Side-chain choices for an antibody Fv against a DUF2922 protein

The target was a bacterial DUF2922 domain-containing protein, of which the sequence used here may represent a single domain. Its binding site ran along one face of a helix and spread onto the neighbouring loops and strands.

Target sequence: MATTQTLQMSFINQAGTRTTISLDNPKDTLTEAEVVAAMDQIIAKNIFNTSGGDLVAKHSAQIIDRTVNVVFEQ

Starting antibody Fv: VH: QVQLVQSGAEVKKPGASVKVSCKASGYYFILHSIHWVRQAPGQGLEWMGYIFDLLRSAKYNEKFRGKATMTSDTSASTAYMELSSLRSDDTAVYYCARLSDPSLAFAYWGQGTTVTVSS VL: DIVMTQSPSTLSASVGDRVTITCKASQDISNELAWYQQKPGKAPKLLISDATSLESGVPSRFSGSGSGTEFTLTISSLQPDDFATYFCQQGYSSSDTFGQGTKLEIK

Predicted complex (target, then binder):
Amino acid sequence: MATTQTLQMSFINQAGTRTTISLDNPKDTLTEAEVVAAMDQIIAKNIFNTSGGDLVAKHSAQIIDRTVNVVFEQ
Amino acid sequence: QVQLVQSGAEVKKPGASVKVSCKASGYYFILHSIHWVRQAPGQGLEWMGYIFDLLRSAKYNEKFRGKATMTSDTSASTAYMELSSLRSDDTAVYYCARLSDPSLAFAYWGQGTTVTVSS
Amino acid sequence: DIVMTQSPSTLSASVGDRVTITCKASQDISNELAWYQQKPGKAPKLLISDATSLESGVPSRFSGSGSGTEFTLTISSLQPDDFATYFCQQGYSSSDTFGQGTKLEIK
Repeated sequence: MATTQTLQMSFINQAGTRTTISLDNPKDTLTEAEVVAAMDQIIAKNIFNTSGGDLVAKHSAQIIDRTVNVVFEQ
Repeated sequence: QVQLVQSGAEVKKPGASVKVSCKASGYYFILHSIHWVRQAPGQGLEWMGYIFDLLRSAKYNEKFRGKATMTSDTSASTAYMELSSLRSDDTAVYYCARLSDPSLAFAYWGQGTTVTVSS
Repeated sequence: DIVMTQSPSTLSASVGDRVTITCKASQDISNELAWYQQKPGKAPKLLISDATSLESGVPSRFSGSGSGTEFTLTISSLQPDDFATYFCQQGYSSSDTFGQGTKLEIK
């Protein structure tokens, strides 16, 4: 059995559409405050240039849990 | 507690390169940028750019584009800055720094790395 | 880039004096202004963020004011520990810039 997590941080760009930035296998003690701070920094320092322009606001963040139960393997 | 510990002083000849390290501790390295600031002897502070480990992306002050290369190693919680084609006017103290949360001011600084370029 | 201009470049003063250092931005930076103290051989120390917010552990004789394009750092009663170089820095743009510094010396 294998369980993995992905953090997805979604933003709104200047065109009003969404952009998502992901982190695989974030630490299991990750807090909302840490995620919000990272998203704010990404916006403030404007490192991404998207097809819809700069990132201008946070939309959402979520952790996706994925579990694989192996039924057969050589 | 947040700490940034830099590699030791370097003496180089013109034309050489140097790689300065900044080892971070006390916070979740991947979610924070590490900024580099230089200070030539008797001069003020100059922002050089940053590396954001999560994004594996650096942003440079145009003055240092082509001179500086900023990278990071997630597993070592370490940021690096390499200076190429060193000249005597690259002699300076180089600091790494991290932004405060939530302000965009530099609350955390490394001790500085002196790079001396002399013939 | 946003140019940060400090005045004066050098200031001579005595213990107990009230001193003021000014920082001008080349464009409106709202309140995105920080002040740092630096002593010889040491890294800068953050004193004030967001123009007016005193950092934890910084003596209350330090204060900041201003918004937009003009900002001041005030030390109400100088102590021996306050003789140092002071820098302002804007965090408004994605490319940070510092003022050229103000050296505060013993008269």

All structures and binding effects here were computed rather than measured, so they may be mistaken. Binder residues are marked HC (heavy chain) or LC (light chain), and unmarked residues belong to the target. Numbering is sequential along each chain and follows no antibody scheme.

At the start, HC Tyr28, HC Ile30 and HC Leu31 of CDR-H1 covered Leu23, Lys27, Leu30, Glu34 and Ala38. CDR-H2 lay over a hydrophobic patch that included Ile21, Ile42, Ile47 and Phe48. CDR-H3 met the helix at Gln41 and Ala44, and CDR-L3 reached Lys45. Each design was made from, and compared with, the best one so far, called the parent.

The first design combined HC L31D with HC Y50F and was far inferior by the score. HC Leu31 had rested against Glu34 and Ala38, while HC Tyr50 had touched Lys45 and Ile47 and hydrogen-bonded to the Lys45 backbone. No reliable pose was obtained. Aspartate may have been repelled by Glu34, and phenylalanine lacked tyrosine's hydrogen-bonding hydroxyl, so either mutation could have been responsible. Neither was kept.

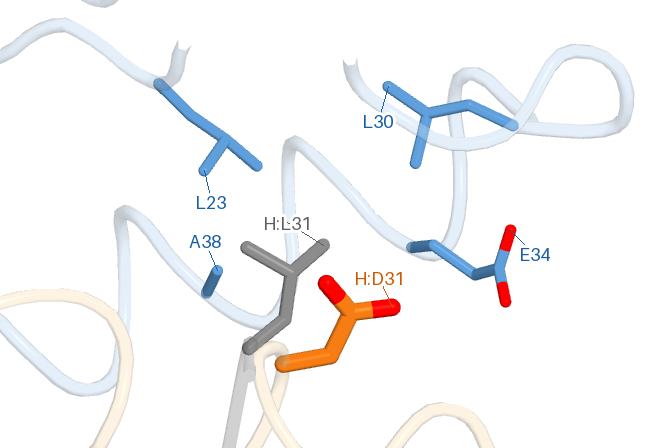
HC L31D, laid onto the parent's pose near Leu23, Leu30, Glu34 and Ala38, with the old side chain gray, the new one orange and target residues blue. These views use one predicted model apiece and draw its polar contacts as dashes; the text goes by what most predictions agree on, which may be fewer bonds.

With HC Y28N and LC G91S, the modelled interaction got much weaker. HC Tyr28 had lain across loop residues Lys27 and Leu30 and bonded to the Lys27 backbone, whereas LC Gly91 had only grazed Lys45. The variant could not be placed with confidence. Asparagine offered less packing surface than the ring, and serine may have crowded a spot suited to glycine. The parent was retained.

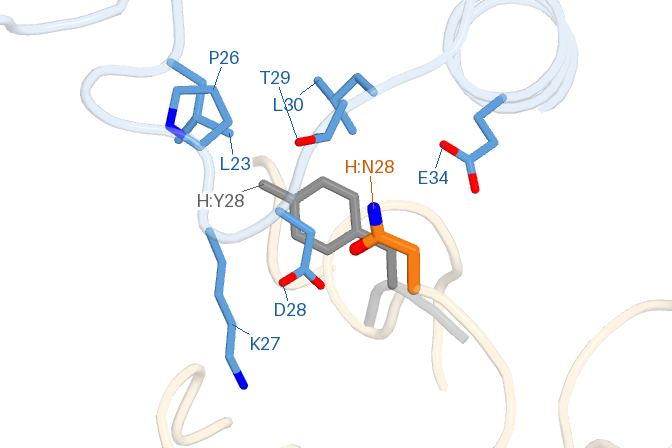
HC Y28N beside Leu23, Glu34 and the target loop from Pro26 to Leu30.

HC S33E together with LC S93E was inferior by the score and was dropped. HC Ser33 had hydrogen-bonded to Gln41 through both backbone and side chain, and LC Ser93 had sat at the fringe of Lys45. The new contacts were uncertain. Glutamates near a lysine can look attractive, but the cost of stripping water from them may have outweighed any charge pairing.

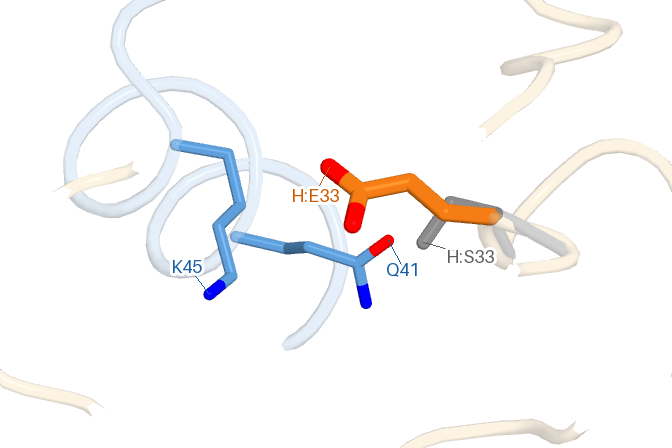
HC S33E, laid onto the parent's pose, with Gln41 and Lys45.

The next design carried HC L31Y and HC S57M, and the modelled interface deteriorated sharply. HC Leu31 had met the helix at Glu34 and Ala38, and HC Ser57 had touched Ile47. Both replacements were bulkier, so crowding was possible, but without a trustworthy pose the cause stayed open. The starting design remained the parent.

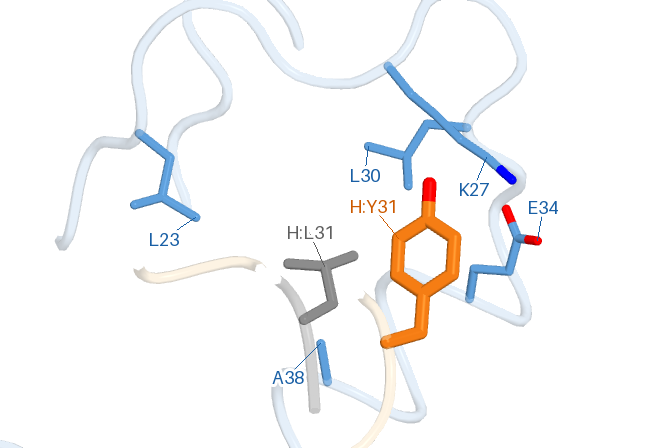
HC L31Y among Leu23, Lys27, Leu30, Glu34 and Ala38.

HC S33L with HC S57K was far superior by the score and became the parent. HC Leu33 gave up serine's hydrogen bonds to Gln41 and leaned on Lys45, whose long hydrocarbon stem can suit a nonpolar partner. HC Lys57 kept the contact with Ile47 and added a hydrogen bond to its backbone. Nearby, HC Phe52 shifted from Gln41 to Ile47, HC Asp101 formed a hydrogen bond to Gln41, and HC Leu55 left Ile21. This comparison alone could not divide the credit between the mutations.

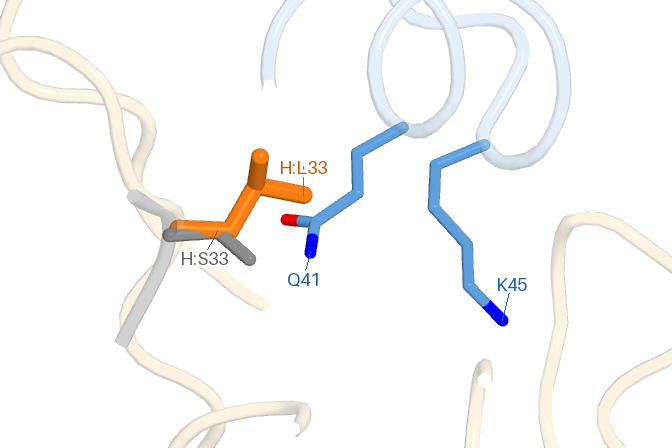
HC S33L next to Gln41 and Lys45.

HC I30M and HC L55P made the modelled interaction much weaker and were discarded. HC Ile30 had contacted Leu23 on a strand, and HC Leu55 had contacted Phe48. No dependable pose emerged. Proline restricts the backbone and could have distorted CDR-H2, although the more flexible methionine may also have contributed.

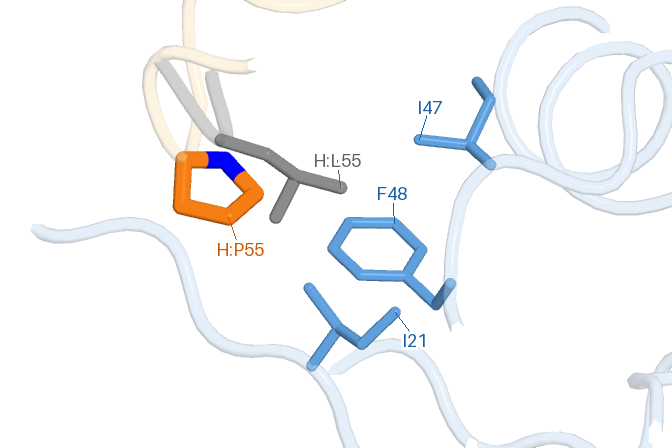
HC L55P with Ile21, Ile47 and Phe48.

The single mutation HC K57T left the score about level, and the parent stayed. The shorter threonine lost lysine's hydrogen bond to the Ile47 backbone and scarcely reached that residue. Those contacts therefore seemed to be worth little, which suggested that HC Leu33 had supplied most of the earlier gain.

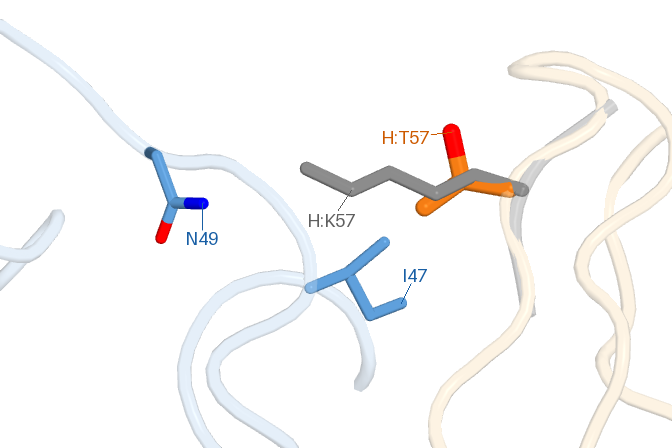
HC K57T near Ile47 and Asn49.

With HC D101L, the modelled interface improved, and the mutation was carried forward. In CDR-H3, aspartate had touched Ala37 and hydrogen-bonded to Gln41, whereas leucine packed against both. Gln41 now bonded to the backbones of HC Leu31 and HC Leu33, and exchanged its packing with HC Leu99 for packing with HC Leu33. Leucine probably covered this helix face without burying a charge, while CDR-H1 satisfied the glutamine's amide.

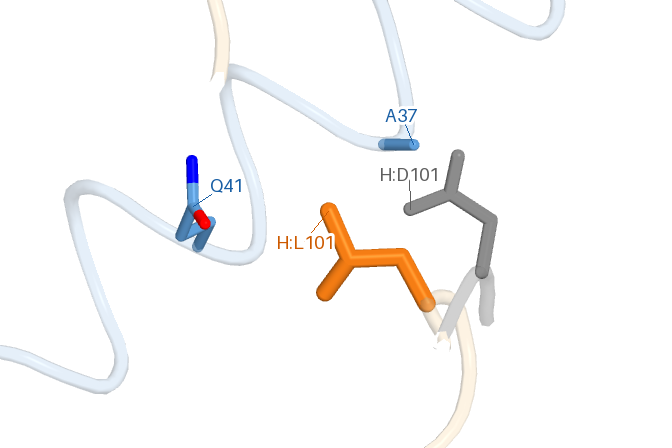
HC D101L facing Ala37 and Gln41.

At the same position, HC L101S was inferior by the score. Serine barely reached Ala37, the CDR-H1 backbone bonds to Gln41 disappeared, and Gln41 went back from HC Leu33 to HC Leu99. Removing the charge thus seemed insufficient to explain leucine's advantage, and nonpolar bulk probably mattered too. Leucine stayed.

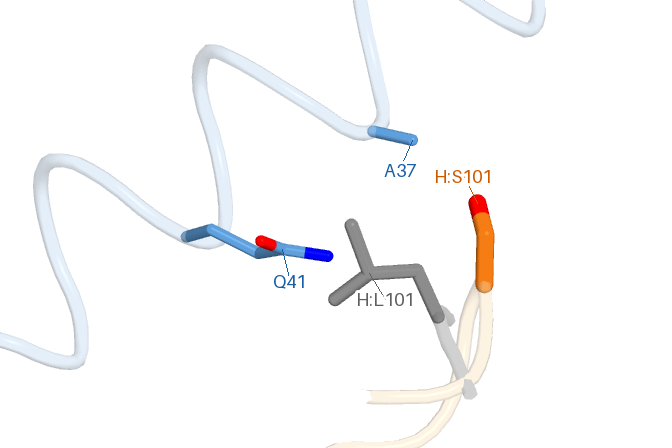
HC L101S with Ala37 and Gln41.

Pairing HC L101F with LC D96L made the modelled interaction far weaker. HC Leu101 had covered Ala37 and Gln41, and LC Asp96 had formed a salt bridge with Lys45. The variant's placement was unreliable, but leucine could not have supplied that negative charge, and phenylalanine may have been too large against the helix. Both mutations were dropped.

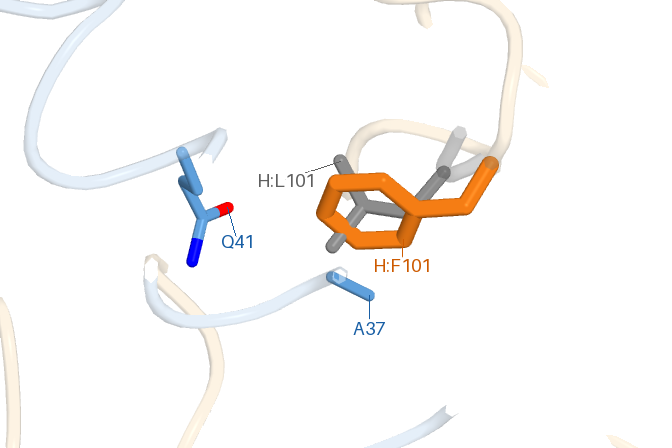
HC L101F beside Ala37 and Gln41.

HC L55Y and LC S94W came next, and the modelled interaction got stronger, giving a new parent. HC Leu55 had touched Ile47 and Phe48. Tyrosine instead spanned Ile21 and Phe48 and hydrogen-bonded to the Ser22 backbone, a plausible fit for a hydrophobic patch bordered by a strand. LC Trp94 kept serine's contact with Lys45 and extended its broad ring to Asn46. HC Leu31 also reached Leu23, and HC Phe52 and HC Lys57 reached Phe48, though the lysine lost its bond to the Ile47 backbone. The two mutations' shares could not be separated.

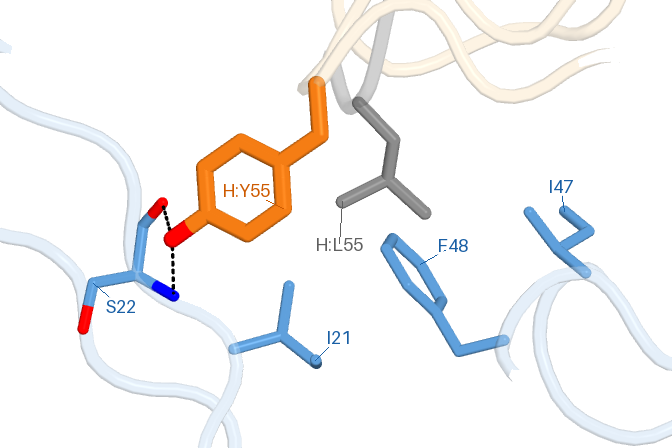
HC L55Y among Ile21, Ser22, Ile47 and Phe48.

LC D96Y alone was far inferior by the score and was not kept. Tyrosine packed against Lys45 and hydrogen-bonded to it, but the salt bridge was gone, as was a hydrogen bond from HC Lys59 to Asn49. A neutral partner apparently could not replace the negative charge beside a lysine so surrounded by binder residues.

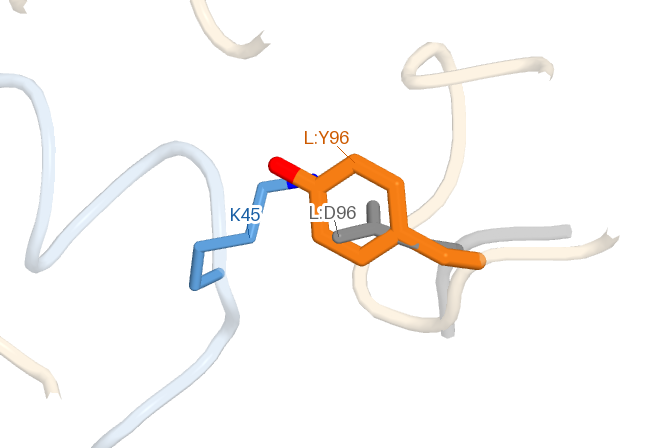
LC D96Y next to Lys45.

After HC H32S, the modelled interface deteriorated greatly, so histidine was retained. Both side chains only brushed Gln41, and direct contacts did not explain the result. The losses lay elsewhere: HC Lys59 no longer bonded to Asn49, and Lys45 lost its packing with HC Leu104 and its bond to the LC Gly91 backbone. The histidine may have supported the arrangement of the binding loops.

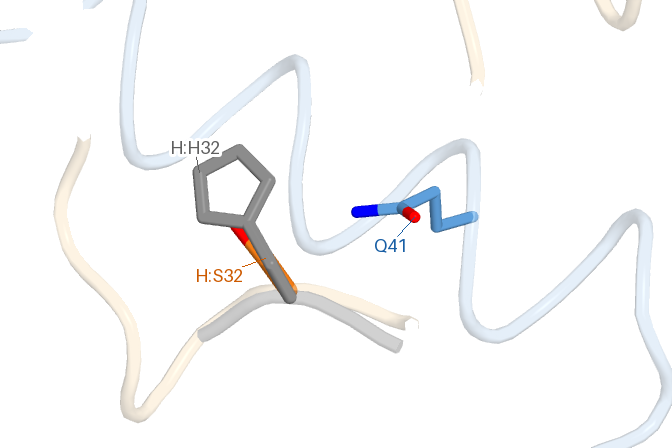
HC H32S near Gln41.

The design with HC Y28D and HC L99N was far inferior by the score. HC Tyr28 had covered Leu23, Lys27 and Leu30 and bonded to the Lys27 backbone, but aspartate kept only the packing with Lys27. HC Leu99 had rested on Lys45, whereas asparagine merely skimmed Gln41. HC Leu104 also left Ala44, and LC Gly91 lost its bond to Lys45. Reduced nonpolar coverage at either position could have accounted for the drop, and the parent stood.

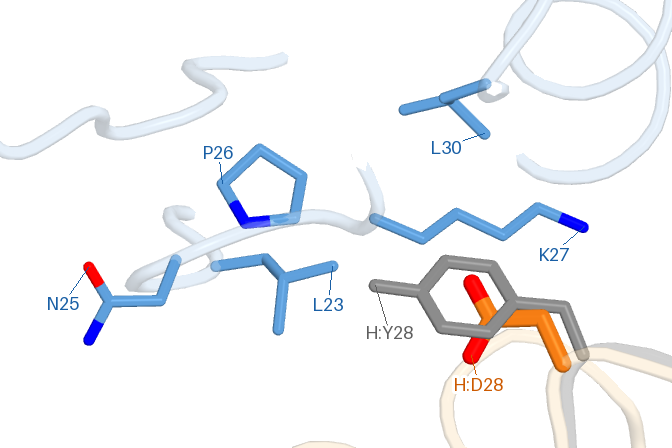
HC Y28D with Leu23, Asn25, Pro26, Lys27 and Leu30.

With HC Y28Q and HC F52I, the modelled interaction got much weaker. Glutamine still reached Lys27 and Leu30 but lost Leu23 and the backbone hydrogen bond. HC Phe52 had bridged Ile42, Ile47 and Phe48, while isoleucine touched only Ile47. The contacts of HC Lys59 with Asn49 and HC Leu104 with Lys45 also vanished. One or both rings probably filled space that the replacements could not, and both rings were retained.

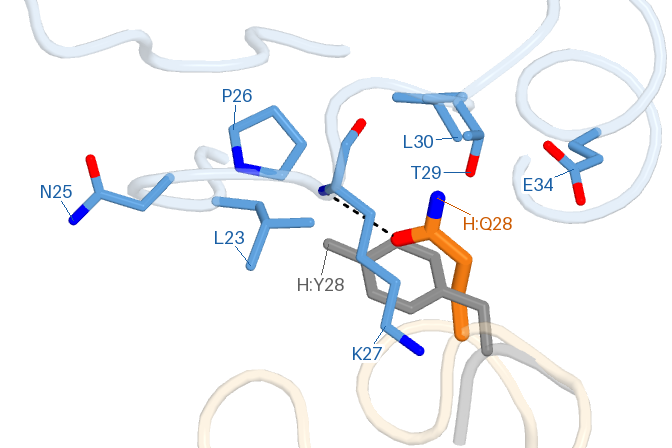
HC Y28Q beside target residues including Leu23, Lys27, Leu30 and Glu34.

HC K59V caused the modelled interface to deteriorate sharply and was discarded. The lysine had reached from CDR-H2 to hydrogen-bond with Asn49 and the Asn46 backbone. Valine, short and without a side-chain donor, only grazed Ile47, and Lys45 lost its contacts with HC Leu104 and LC Gly91. This part of the target loop appeared to favor a long hydrogen-bond donor.

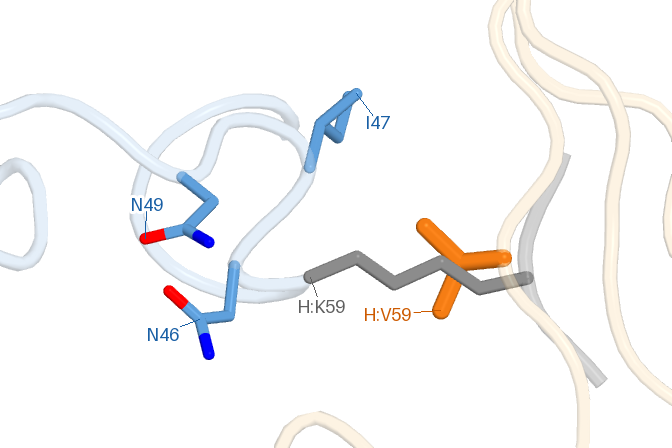
HC K59V near Asn46, Ile47 and Asn49.

HC L31F with HC Y55H left the modelled interaction essentially unchanged, and the parent was kept. Phenylalanine preserved leucine's contacts with Leu23, Ala38 and Gln41 and added Leu7, Leu30, Glu34 and Val35. Histidine kept Phe48 and the Ser22 backbone bond but lost Ile21, and HC Tyr50 stopped packing against Lys45. Gains and losses may have cancelled, or both mutations may have been nearly neutral.

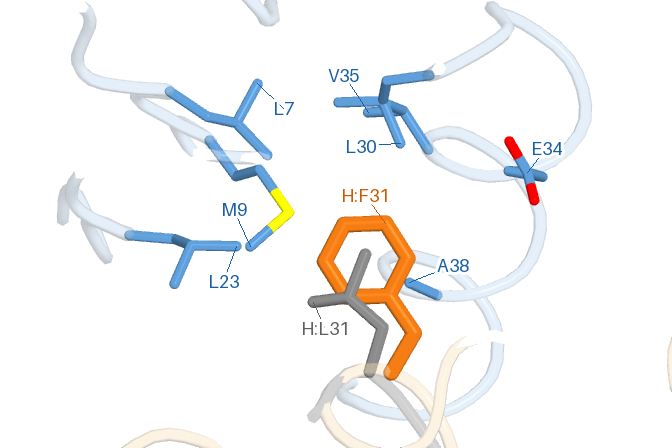
HC L31F among Leu7, Met9, Leu23, Leu30, Glu34, Val35 and Ala38.

The best design overall carried HC S33L, HC L55Y, HC S57K, HC D101L and LC S94W. It was far superior to the start by the score, and its interface was predicted with confidence.

Final Fv: VH: QVQLVQSGAEVKKPGASVKVSCKASGYYFILHLIHWVRQAPGQGLEWMGYIFDLYRKAKYNEKFRGKATMTSDTSASTAYMELSSLRSDDTAVYYCARLSLPSLAFAYWGQGTTVTVSS VL: DIVMTQSPSTLSASVGDRVTITCKASQDISNELAWYQQKPGKAPKLLISDATSLESGVPSRFSGSGSGTEFTLTISSLQPDDFATYFCQQGYSWSDTFGQGTKLEIK

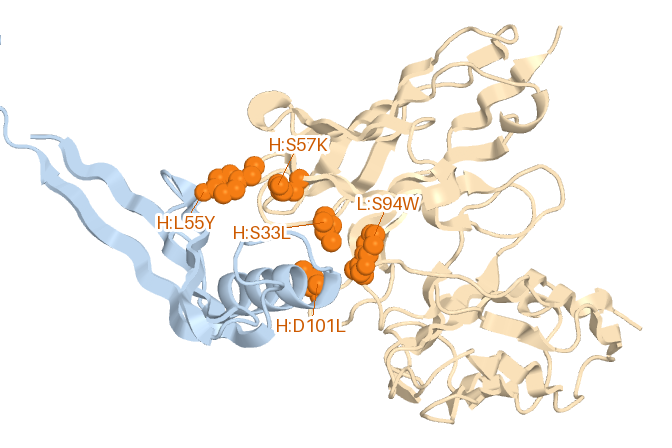
The whole final complex, with the target pale blue, the binder pale orange and side chains that differ from the start as orange spheres.

Along the target helix, the predictions favored a negative charge at LC 96 to pair with Lys45, leucine at HC 101 over Ala37 and Gln41, and probably leucine at HC 33, with the CDR-H1 backbone hydrogen-bonding to Gln41. At Asn46 and Asn49 they favored the long donor HC Lys59, and they favored keeping HC His32 despite its slight contact. Evidence from paired mutations, and therefore less certain, supported aromatic rings at HC 28 against the Lys27 loop, at HC 52 and HC 55 over the patch around Phe48, and at LC 94 beside Lys45 and Asn46. HC 57 accepted lysine or threonine about equally.

The clearest things to avoid in these predictions were losing the charge at LC 96, shortening HC 32 or HC 59, and putting a small polar residue at HC 101. Designs with smaller polar residues at HC 28, acids at HC 31 or HC 33, or proline at HC 55 were also disfavored, though each carried a second mutation.